# Two Helices Against an XRE Family Regulator

## The starting design

The target is an XRE family transcriptional regulator from Lactobacillaceae, and the chain used here may be just one domain of it. Regulators of this family typically bind DNA through a helix-turn-helix fold.

Target sequence: MFIHMETNNKAETIKSWLANHRDLETQGSLAKHFGRSTTFVNLSLNKRMTTKGAESLVTEIYEYLHEKYGI

The binder is a 90-residue minibinder. Two helices, called helix 1 and helix 2 below, are followed by a glycine-rich stretch and an acidic, alanine-rich tail.

Starting design: GESEEEKRAKRIEIKIEMIRMAKEFLQEFIYQVRKNNLSPTNARILLKRFAKDLMKEFVKAIRKAAEGGGGGGEGEDEAEAAAALAAAEQ

Structure prediction before any mutation:
Amino acid sequence: MFIHMETNNKAETIKSWLANHRDLETQGSLAKHFGRSTTFVNLSLNKRMTTKGAESLVTEIYEYLHEKYGI
Amino acid sequence: GESEEEKRAKRIEIKIEMIRMAKEFLQEFIYQVRKNNLSPTNARILLKRFAKDLMKEFVKAIRKAAEGGGGGGEGEDEAEAAAALAAAEQ
Repeated sequence: MFIHMETNNKAETIKSWLANHRDLETQGSLAKHFGRSTTFVNLSLNKRMTTKGAESLVTEIYEYLHEKYGI
Repeated sequence: GESEEEKRAKRIEIKIEMIRMAKEFLQEFIYQVRKNNLSPTNARILLKRFAKDLMKEFVKAIRKAAEGGGGGGEGEDEAEAAAALAAAEQ
């Protein structure tokens, strides 16, 4: 339960940040960076995919944006 | 090291995750076909894209199991991944 709430908060933070920084990153550019499809990134960020792989991807994206952009 | 019980539990967990992933991909495919009123041609294109994405995730899951498990059940896991992908493509 708590892990889902933390991942959900990360997903919302990522989506809000992307909406305001389209010149820096998009779901497509993140998909390319992580070697994943844009479809899978989109489903993971919108909580339409709830597997451990999707939750892990959301965490990886968050850590990448945090390290690179300070989000 | 991991015990035999831990290796088996990890393999079972990965198999459960792959089945759940295939189910969720199929549900999303059906949702998008209905929501967007896709033609049969466009639905086939979407299905092929989803199957490719699912295969990428299966390969990652199988590689994780092989790295941790020492390889004893790798062929069976790959066969299950292929079967799940084929079912998702229907």

How does it sit on the target? The model can't say with confidence, so there are no trustworthy starting contacts to describe. Nothing here was measured at the bench: the structures are computed, and every effect on binding is a prediction.

Each design below changes the parent, meaning the best design so far. A mutation is carried forward only if its design is predicted to beat that parent.

## Positions 20, 24, 50 and 53

How is binding affected by E24R, which swaps a negative side chain on the binder's helix 1 for a positive one?

Prediction: negatively; the design falls behind the parent, and E24 stays. Neither version gives a confident pose, so there are no reliable contacts to explain the drop. The reversal of charge is clear, but what it meets on the target is not.

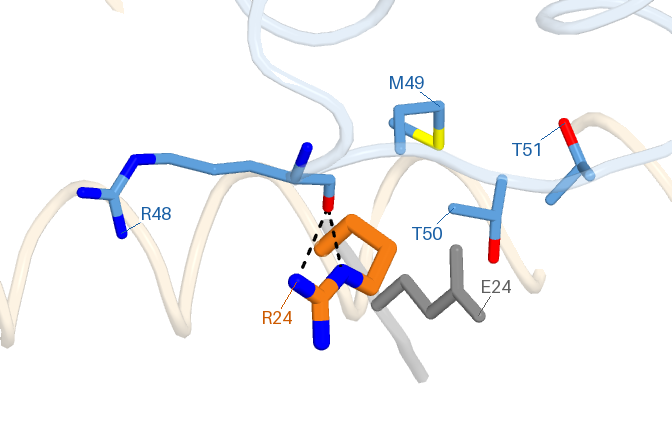
Close-up of E24R, with the old side chain in gray, the new one in orange and target residues R48, M49, T50 and T51 in blue. Throughout, dashed lines are the polar contacts of just the one model drawn; the text follows the consensus of the predictions, so the two can differ.

Before I put R20K, F50N and D53K on the order sheet together, tell me: do they hurt binding to the target? R20 is on helix 1; F50 and D53 are on helix 2.

Prediction: yes, binding suffers, and all three mutations are dropped. R20K keeps a positive charge, F50N replaces an aromatic ring with a small polar group, and D53K turns a negative charge positive. With no confident pose before or after, the model can't show which change matters.

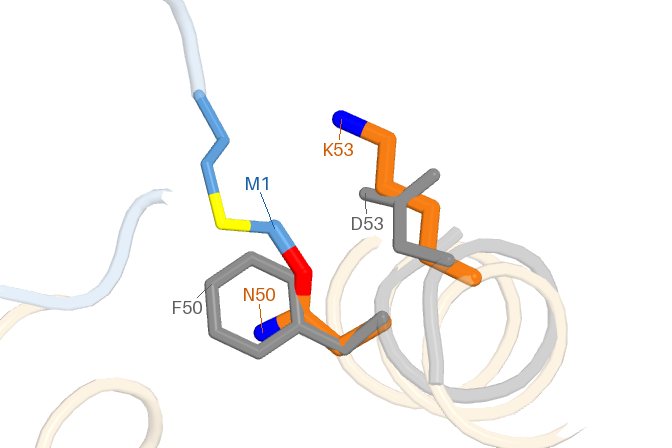
Close-up of D53K and F50N, with the old binder laid onto the new pose and target residue M1 drawn.

## Positions 56 and 60 on helix 2

Is it true that K56F, on helix 2, would leave binding to the target unaffected?

Prediction: no, binding would rise, and F56 joins the parent. The complex now has a readable pose, in which F56 lies against G35, R36 and S37 of the target. K56 had no confident placement to compare. A likely reason is that an aromatic ring covers this loop without bringing a positive charge up to R36.

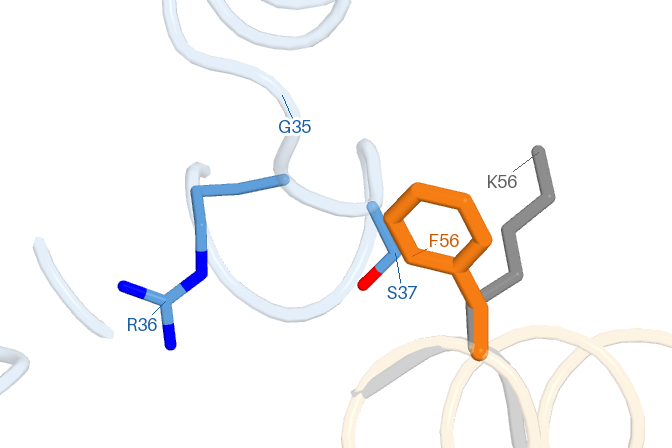
Close-up of K56F, with the old binder laid onto the new pose and target residues G35, R36 and S37 drawn.

Does the K60Y design, changed further along helix 2, retain less affinity for the target than the parent?

Prediction: no, it holds more, and Y60 is carried forward. K60 already rests on the target's R36, but two positive charges then sit close together. Y60 keeps the contact and removes the binder's charge, and that relief probably accounts for the gain.

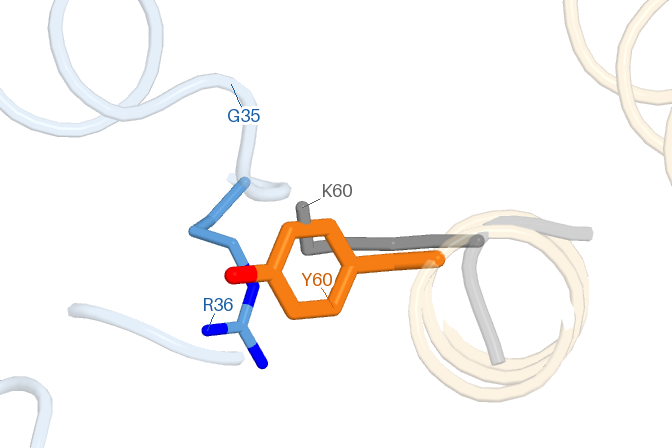
Close-up of K60Y, with target residues G35 and R36 drawn.

## Positions 31 and 57, then 20, 24 and 67

Does combining Y31R on helix 1 with E57D on helix 2 enhance binding of the binder to the target?

Prediction: yes, it enhances binding, and both mutations are kept. The contacts don't make the reason obvious. Y31 only grazes the target's R48, while R31 places a second positive charge near it. D57 preserves what E57 did: a salt bridge with R36, hydrogen bonds to the side chain and backbone of S37, and contact with F40. It also touches S37 more closely. Elsewhere, E24 loses its contacts with T50. The gain belongs to the pair, since neither mutation is tested alone here.

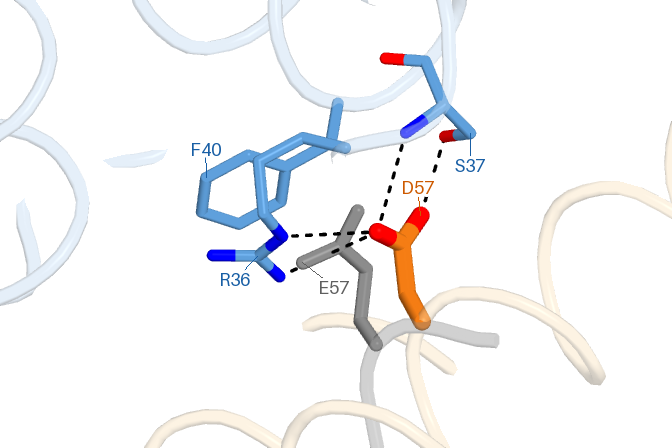
Close-up of E57D, with target residues R36, S37 and F40 drawn.

How is binding affected by R20L and E24Q on helix 1, together with E67R on helix 2?

Prediction: positively, and all three enter the parent. R20 touches M49 and T51 of the target; L20 keeps only T51. E24 rests on M49, and Q24 does too while adding hydrogen bonds to the side chain and backbone of T50. Position 67 has no steady target contact either way. D53 loses a hydrogen bond to the backbone of T39. Q24's new hydrogen bonds are a plausible source of the gain, but the three mutations can't be separated.

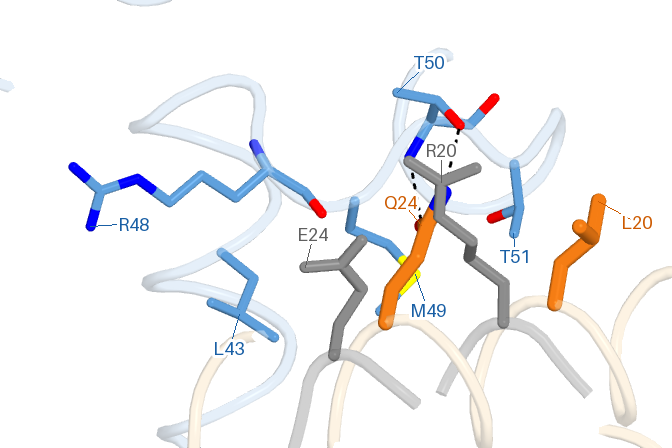
Close-up of E24Q and R20L, with target residues L43, R48, M49, T50 and T51 drawn.

## Around position 25 on helix 1

Before I put F25H (helix 1) and Y60S (helix 2) on the order sheet, tell me: do they hurt binding to the target?

Prediction: yes, binding suffers badly, and the parent keeps F25 and Y60. F25 reaches four target residues, T39, F40, L43 and M49, whereas H25 keeps only L43. Y60 lies on R36; S60 gives that up for a hydrogen bond to the backbone of G35. The lost greasy contact around position 25 probably contributes, though the design changes both sites.

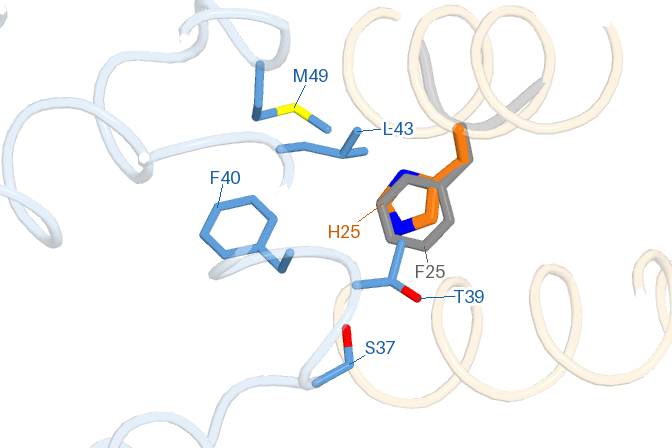
Close-up of F25H, with target residues S37, T39, F40, L43 and M49 drawn.

Is it true that E13Q, Q24Y and F25S, all on helix 1, would leave binding to the target unaffected?

Prediction: no, binding would drop sharply, so none is kept. E13 forms a salt bridge with the target's K52, and Q13 has no steady contact. Y24 still touches M49 and adds T51, but loses both of Q24's hydrogen bonds to T50. S25 just brushes L43, where F25 covered four residues. Serine is probably too small and polar to replace phenylalanine here, but three mutations share the loss.

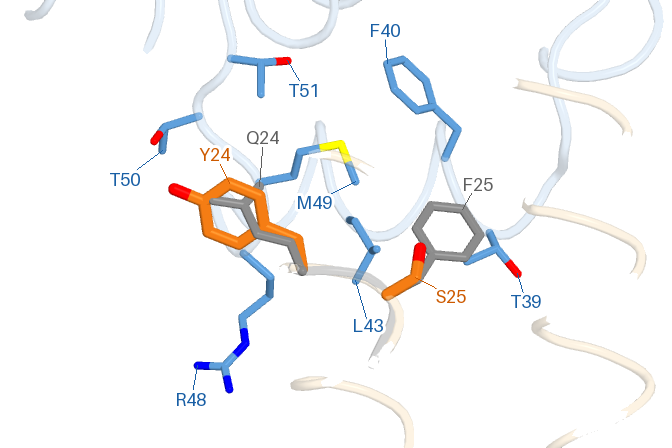
Close-up of Q24Y and F25S, with target residues T39, F40, L43, R48, M49, T50 and T51 drawn.

## The start of helix 2

Does the R49K design, changed on helix 2, retain less affinity for the target than the parent?

Prediction: no, it retains about the same, and R49 stays in the parent. R49 has no steady contact with the target. K49 makes a hydrogen bond to T39, yet the predicted affinity hardly moves. Both side chains are long and positively charged, so the swap is a mild one.

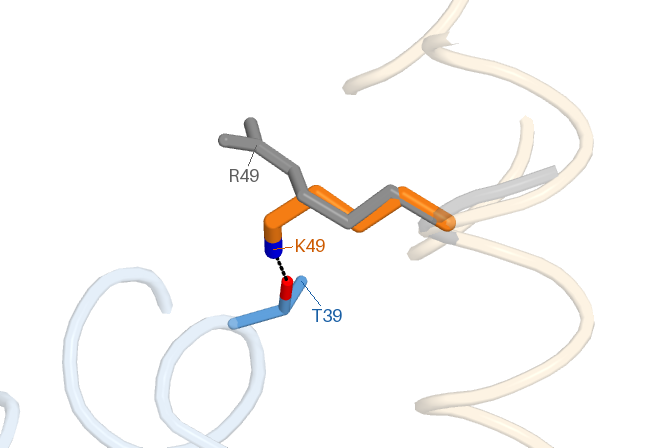
Close-up of R49K, with target residue T39 drawn.

Does combining D53L and D57E, both on helix 2, enhance binding of the binder to the target?

Prediction: no, it reduces binding, and both aspartates remain. D53 touches S37 and T39 and hydrogen-bonds to T39; L53 keeps only the contact with T39. E57 retains the salt bridge with R36, the hydrogen bonds to S37 and the contact with F40. Nearby, F25 and F50 lose their contact with T39, and E17 trades its contact with T51 for a hydrogen bond to the backbone of K52. Leucine's inability to hydrogen-bond through its side chain may be part of the cost, although the mutations come as a pair.

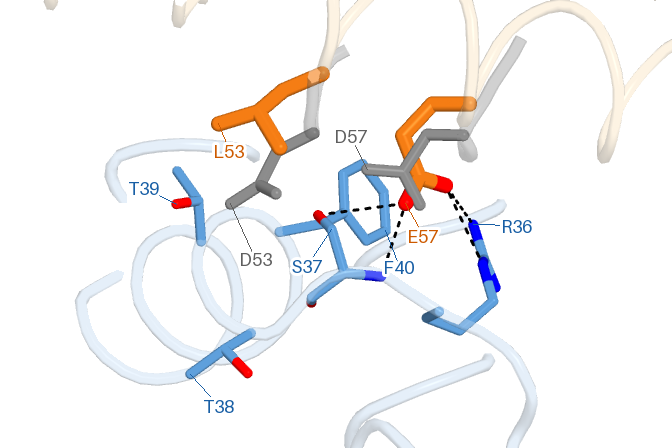
Close-up of D57E and D53L, with target residues R36, S37, T38, T39 and F40 drawn.

## Position 28 and the R48 side

How is binding affected by E28I, on helix 1?

Prediction: very negatively, and E28 stays. E28 rests on L43 of the target and forms a salt bridge with R48. I28 keeps the first contact and loses the second. Q24's hydrogen bonds to T50 also disappear, while E13 gains contact with K52 and E17 shifts its contacts. The simplest inference is that an uncharged side chain leaves R48 without its partner.

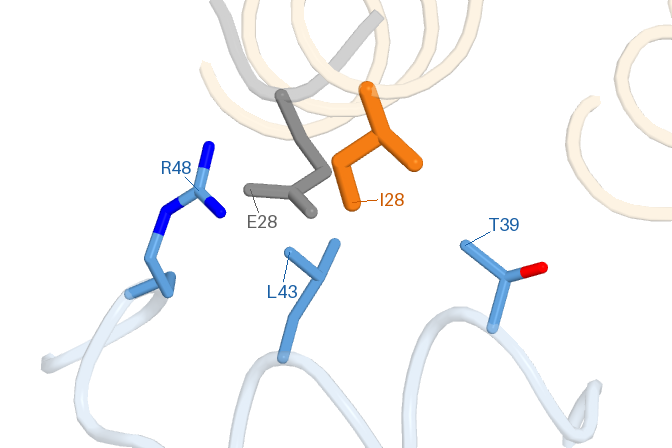
Close-up of E28I, with target residues T39, L43 and R48 drawn.

Before I put E28Y (helix 1) and F56Y (helix 2) on the order sheet, tell me: do they hurt binding to the target?

Prediction: yes, binding suffers, and the parent is unchanged. Y28 touches T39 as well as L43, but the salt bridge with R48 is gone. Y56 covers the same G35, R36 and S37 as F56. E17 also loses a hydrogen bond to the backbone of G53. The missing charge at position 28 is the likelier problem, though F56Y is not tested alone.

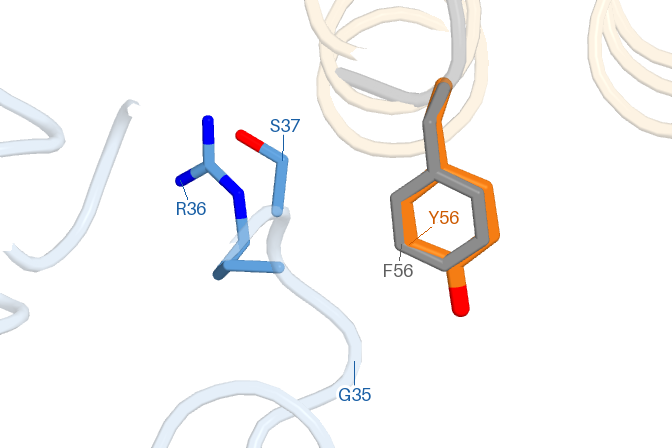
Close-up of F56Y, with target residues G35, R36 and S37 drawn.

## Positions 20 and 25, then 53, 59 and 71

Is it true that L20F and F25S, both on helix 1, would leave binding to the target unaffected?

Prediction: no, binding would drop steeply, and both are discarded. In the parent, L20 rests on T51 while F25 covers T39, F40, L43 and M49. In the new design the model no longer places the binder confidently, so the new contacts can't be read. Removing the large greasy side chain at position 25 is a reasonable suspect, but L20F may share the blame.

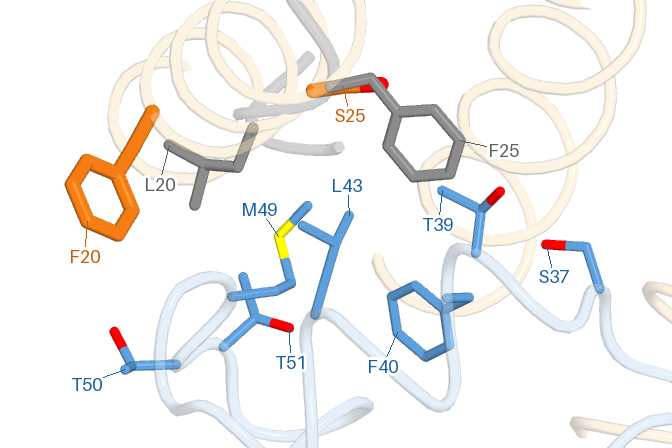
Close-up of F25S and L20F, with target residues S37, T39, F40, L43, M49, T50 and T51 drawn.

Does the design with D53H and V59K on helix 2, plus G71L in the following loop, retain less affinity for the target than the parent?

Prediction: no, it retains about the same, so the parent carries on unchanged. H53 keeps everything D53 had: contact with S37 and T39, and a hydrogen bond to T39. Positions 59 and 71 have no steady target contact before or after. Histidine is polar enough to preserve the hydrogen bond, which fits the flat result.

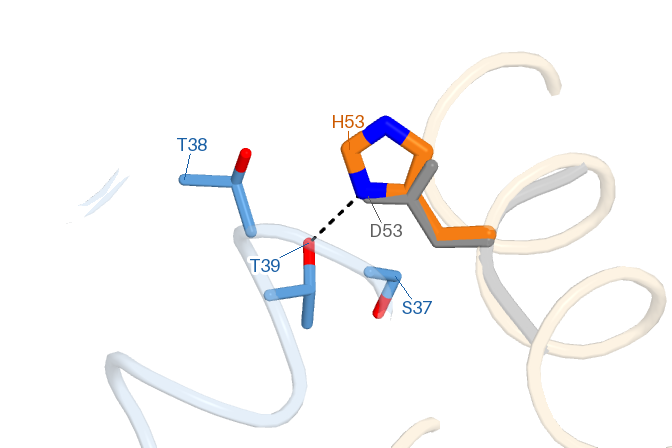
Close-up of D53H, with target residues S37, T38 and T39 drawn.

## Positions 21 and 31, with 14 and 61

Does combining M21Y and R31N, both on helix 1, enhance binding of the binder to the target?

Prediction: no, it reduces binding greatly, and neither is kept. M21 touches F40 and M49 of the target; Y21 keeps F40 but exchanges M49 for T51. R31 rests on R48 despite the matching charges, while N31 hardly reaches it. E13 also loses its salt bridge with K52. That lost charge pairing may contribute, but the two mutations can't be told apart.

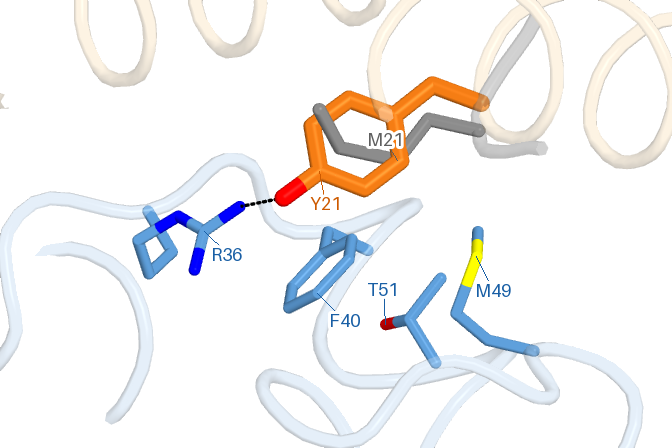
Close-up of M21Y, with target residues R36, F40, M49 and T51 drawn.

How is binding affected by I14A on helix 1 together with A61V on helix 2?

Prediction: positively, and both mutations join the parent. The contacts offer little explanation. Position 14 has no steady target contact with either residue, and V61 makes only a marginal touch on R36 where A61 made none. The gain can't be assigned to one mutation.

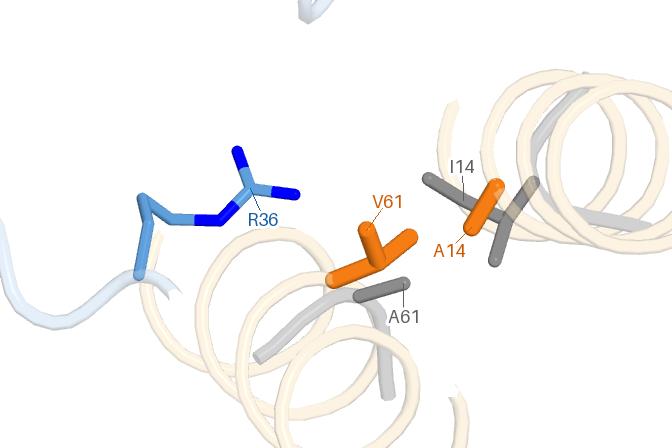
Close-up of A61V and I14A, with target residue R36 drawn.

Before I put R31Q, on helix 1, on the order sheet, tell me: does it hurt binding to the target?

Prediction: yes, binding suffers, and R31 stays. This is surprising at first: Q31 removes the clash of like charges and hydrogen-bonds to R48. However, R31's broader contact with R48 goes, and so does E13's salt bridge with K52. Losing that salt bridge may outweigh the local improvement, though the contacts don't settle it.

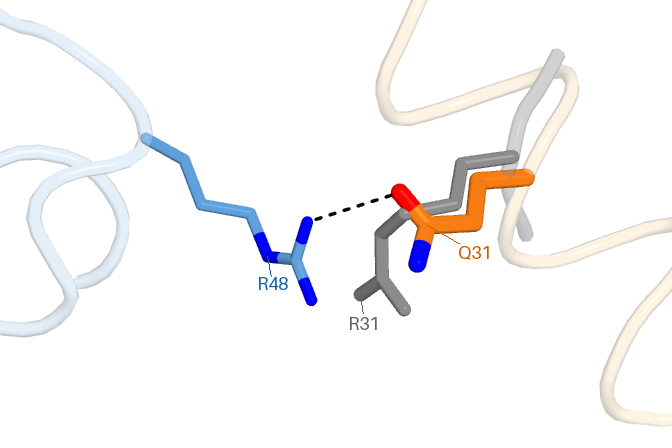
Close-up of R31Q, with target residue R48 drawn.

## The finished complex

The best design is therefore the parent that carries I14A and A61V on top of the earlier gains. It is predicted to bind far better than the starting design, and its pose is now confident.

Final design: GESEEEKRAKRIEAKIEMILMAKQFLQEFIRQVRKNNLSPTNARILLKRFAKDLMFDFVYVIRKAARGGGGGGEGEDEAEAAAALAAAEQ

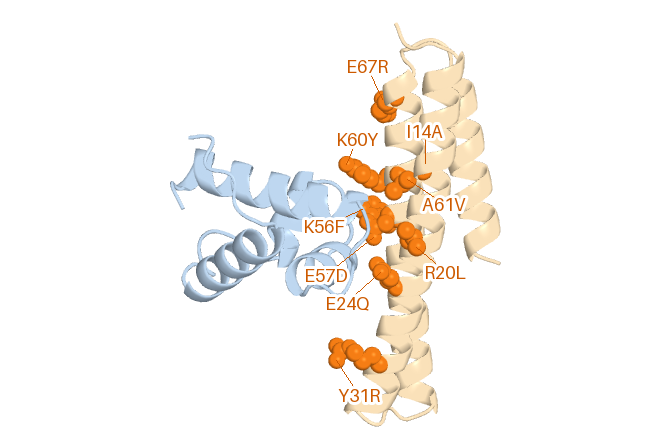
The whole final complex, with the target in pale blue, the binder in pale orange and the side chains that differ from the start as orange spheres.

## What this target wants from a binder

The predictions favor a greasy center on helix 1. F25 spans T39, F40, L43 and M49, and every design that replaces it with histidine or serine is predicted to do far worse, always alongside other mutations. M21 and L20 extend this surface toward M49 and T51.

Around it, they favor matched charges. E28 should stay acidic to pair with R48: E28I fails on its own, and E28Y falls short in a pair. On helix 2, an acid at position 57 meets R36 and S37; aspartate and glutamate make nearly the same contacts. E13 pairs with K52.

Next to R36, aromatic side chains at 56 and 60 are favored over lysine, each on the evidence of a single mutation. Q24 suits T50 through hydrogen bonds, while position 53 appears to need a polar group that can reach T39, whether aspartate or histidine.

What to avoid is small or polar replacements at 25, loss of the acid at 28, and lysines facing R36. Like charges are not always a fault, though: R31 near R48 is predicted to beat glutamine, for reasons the contacts only partly explain.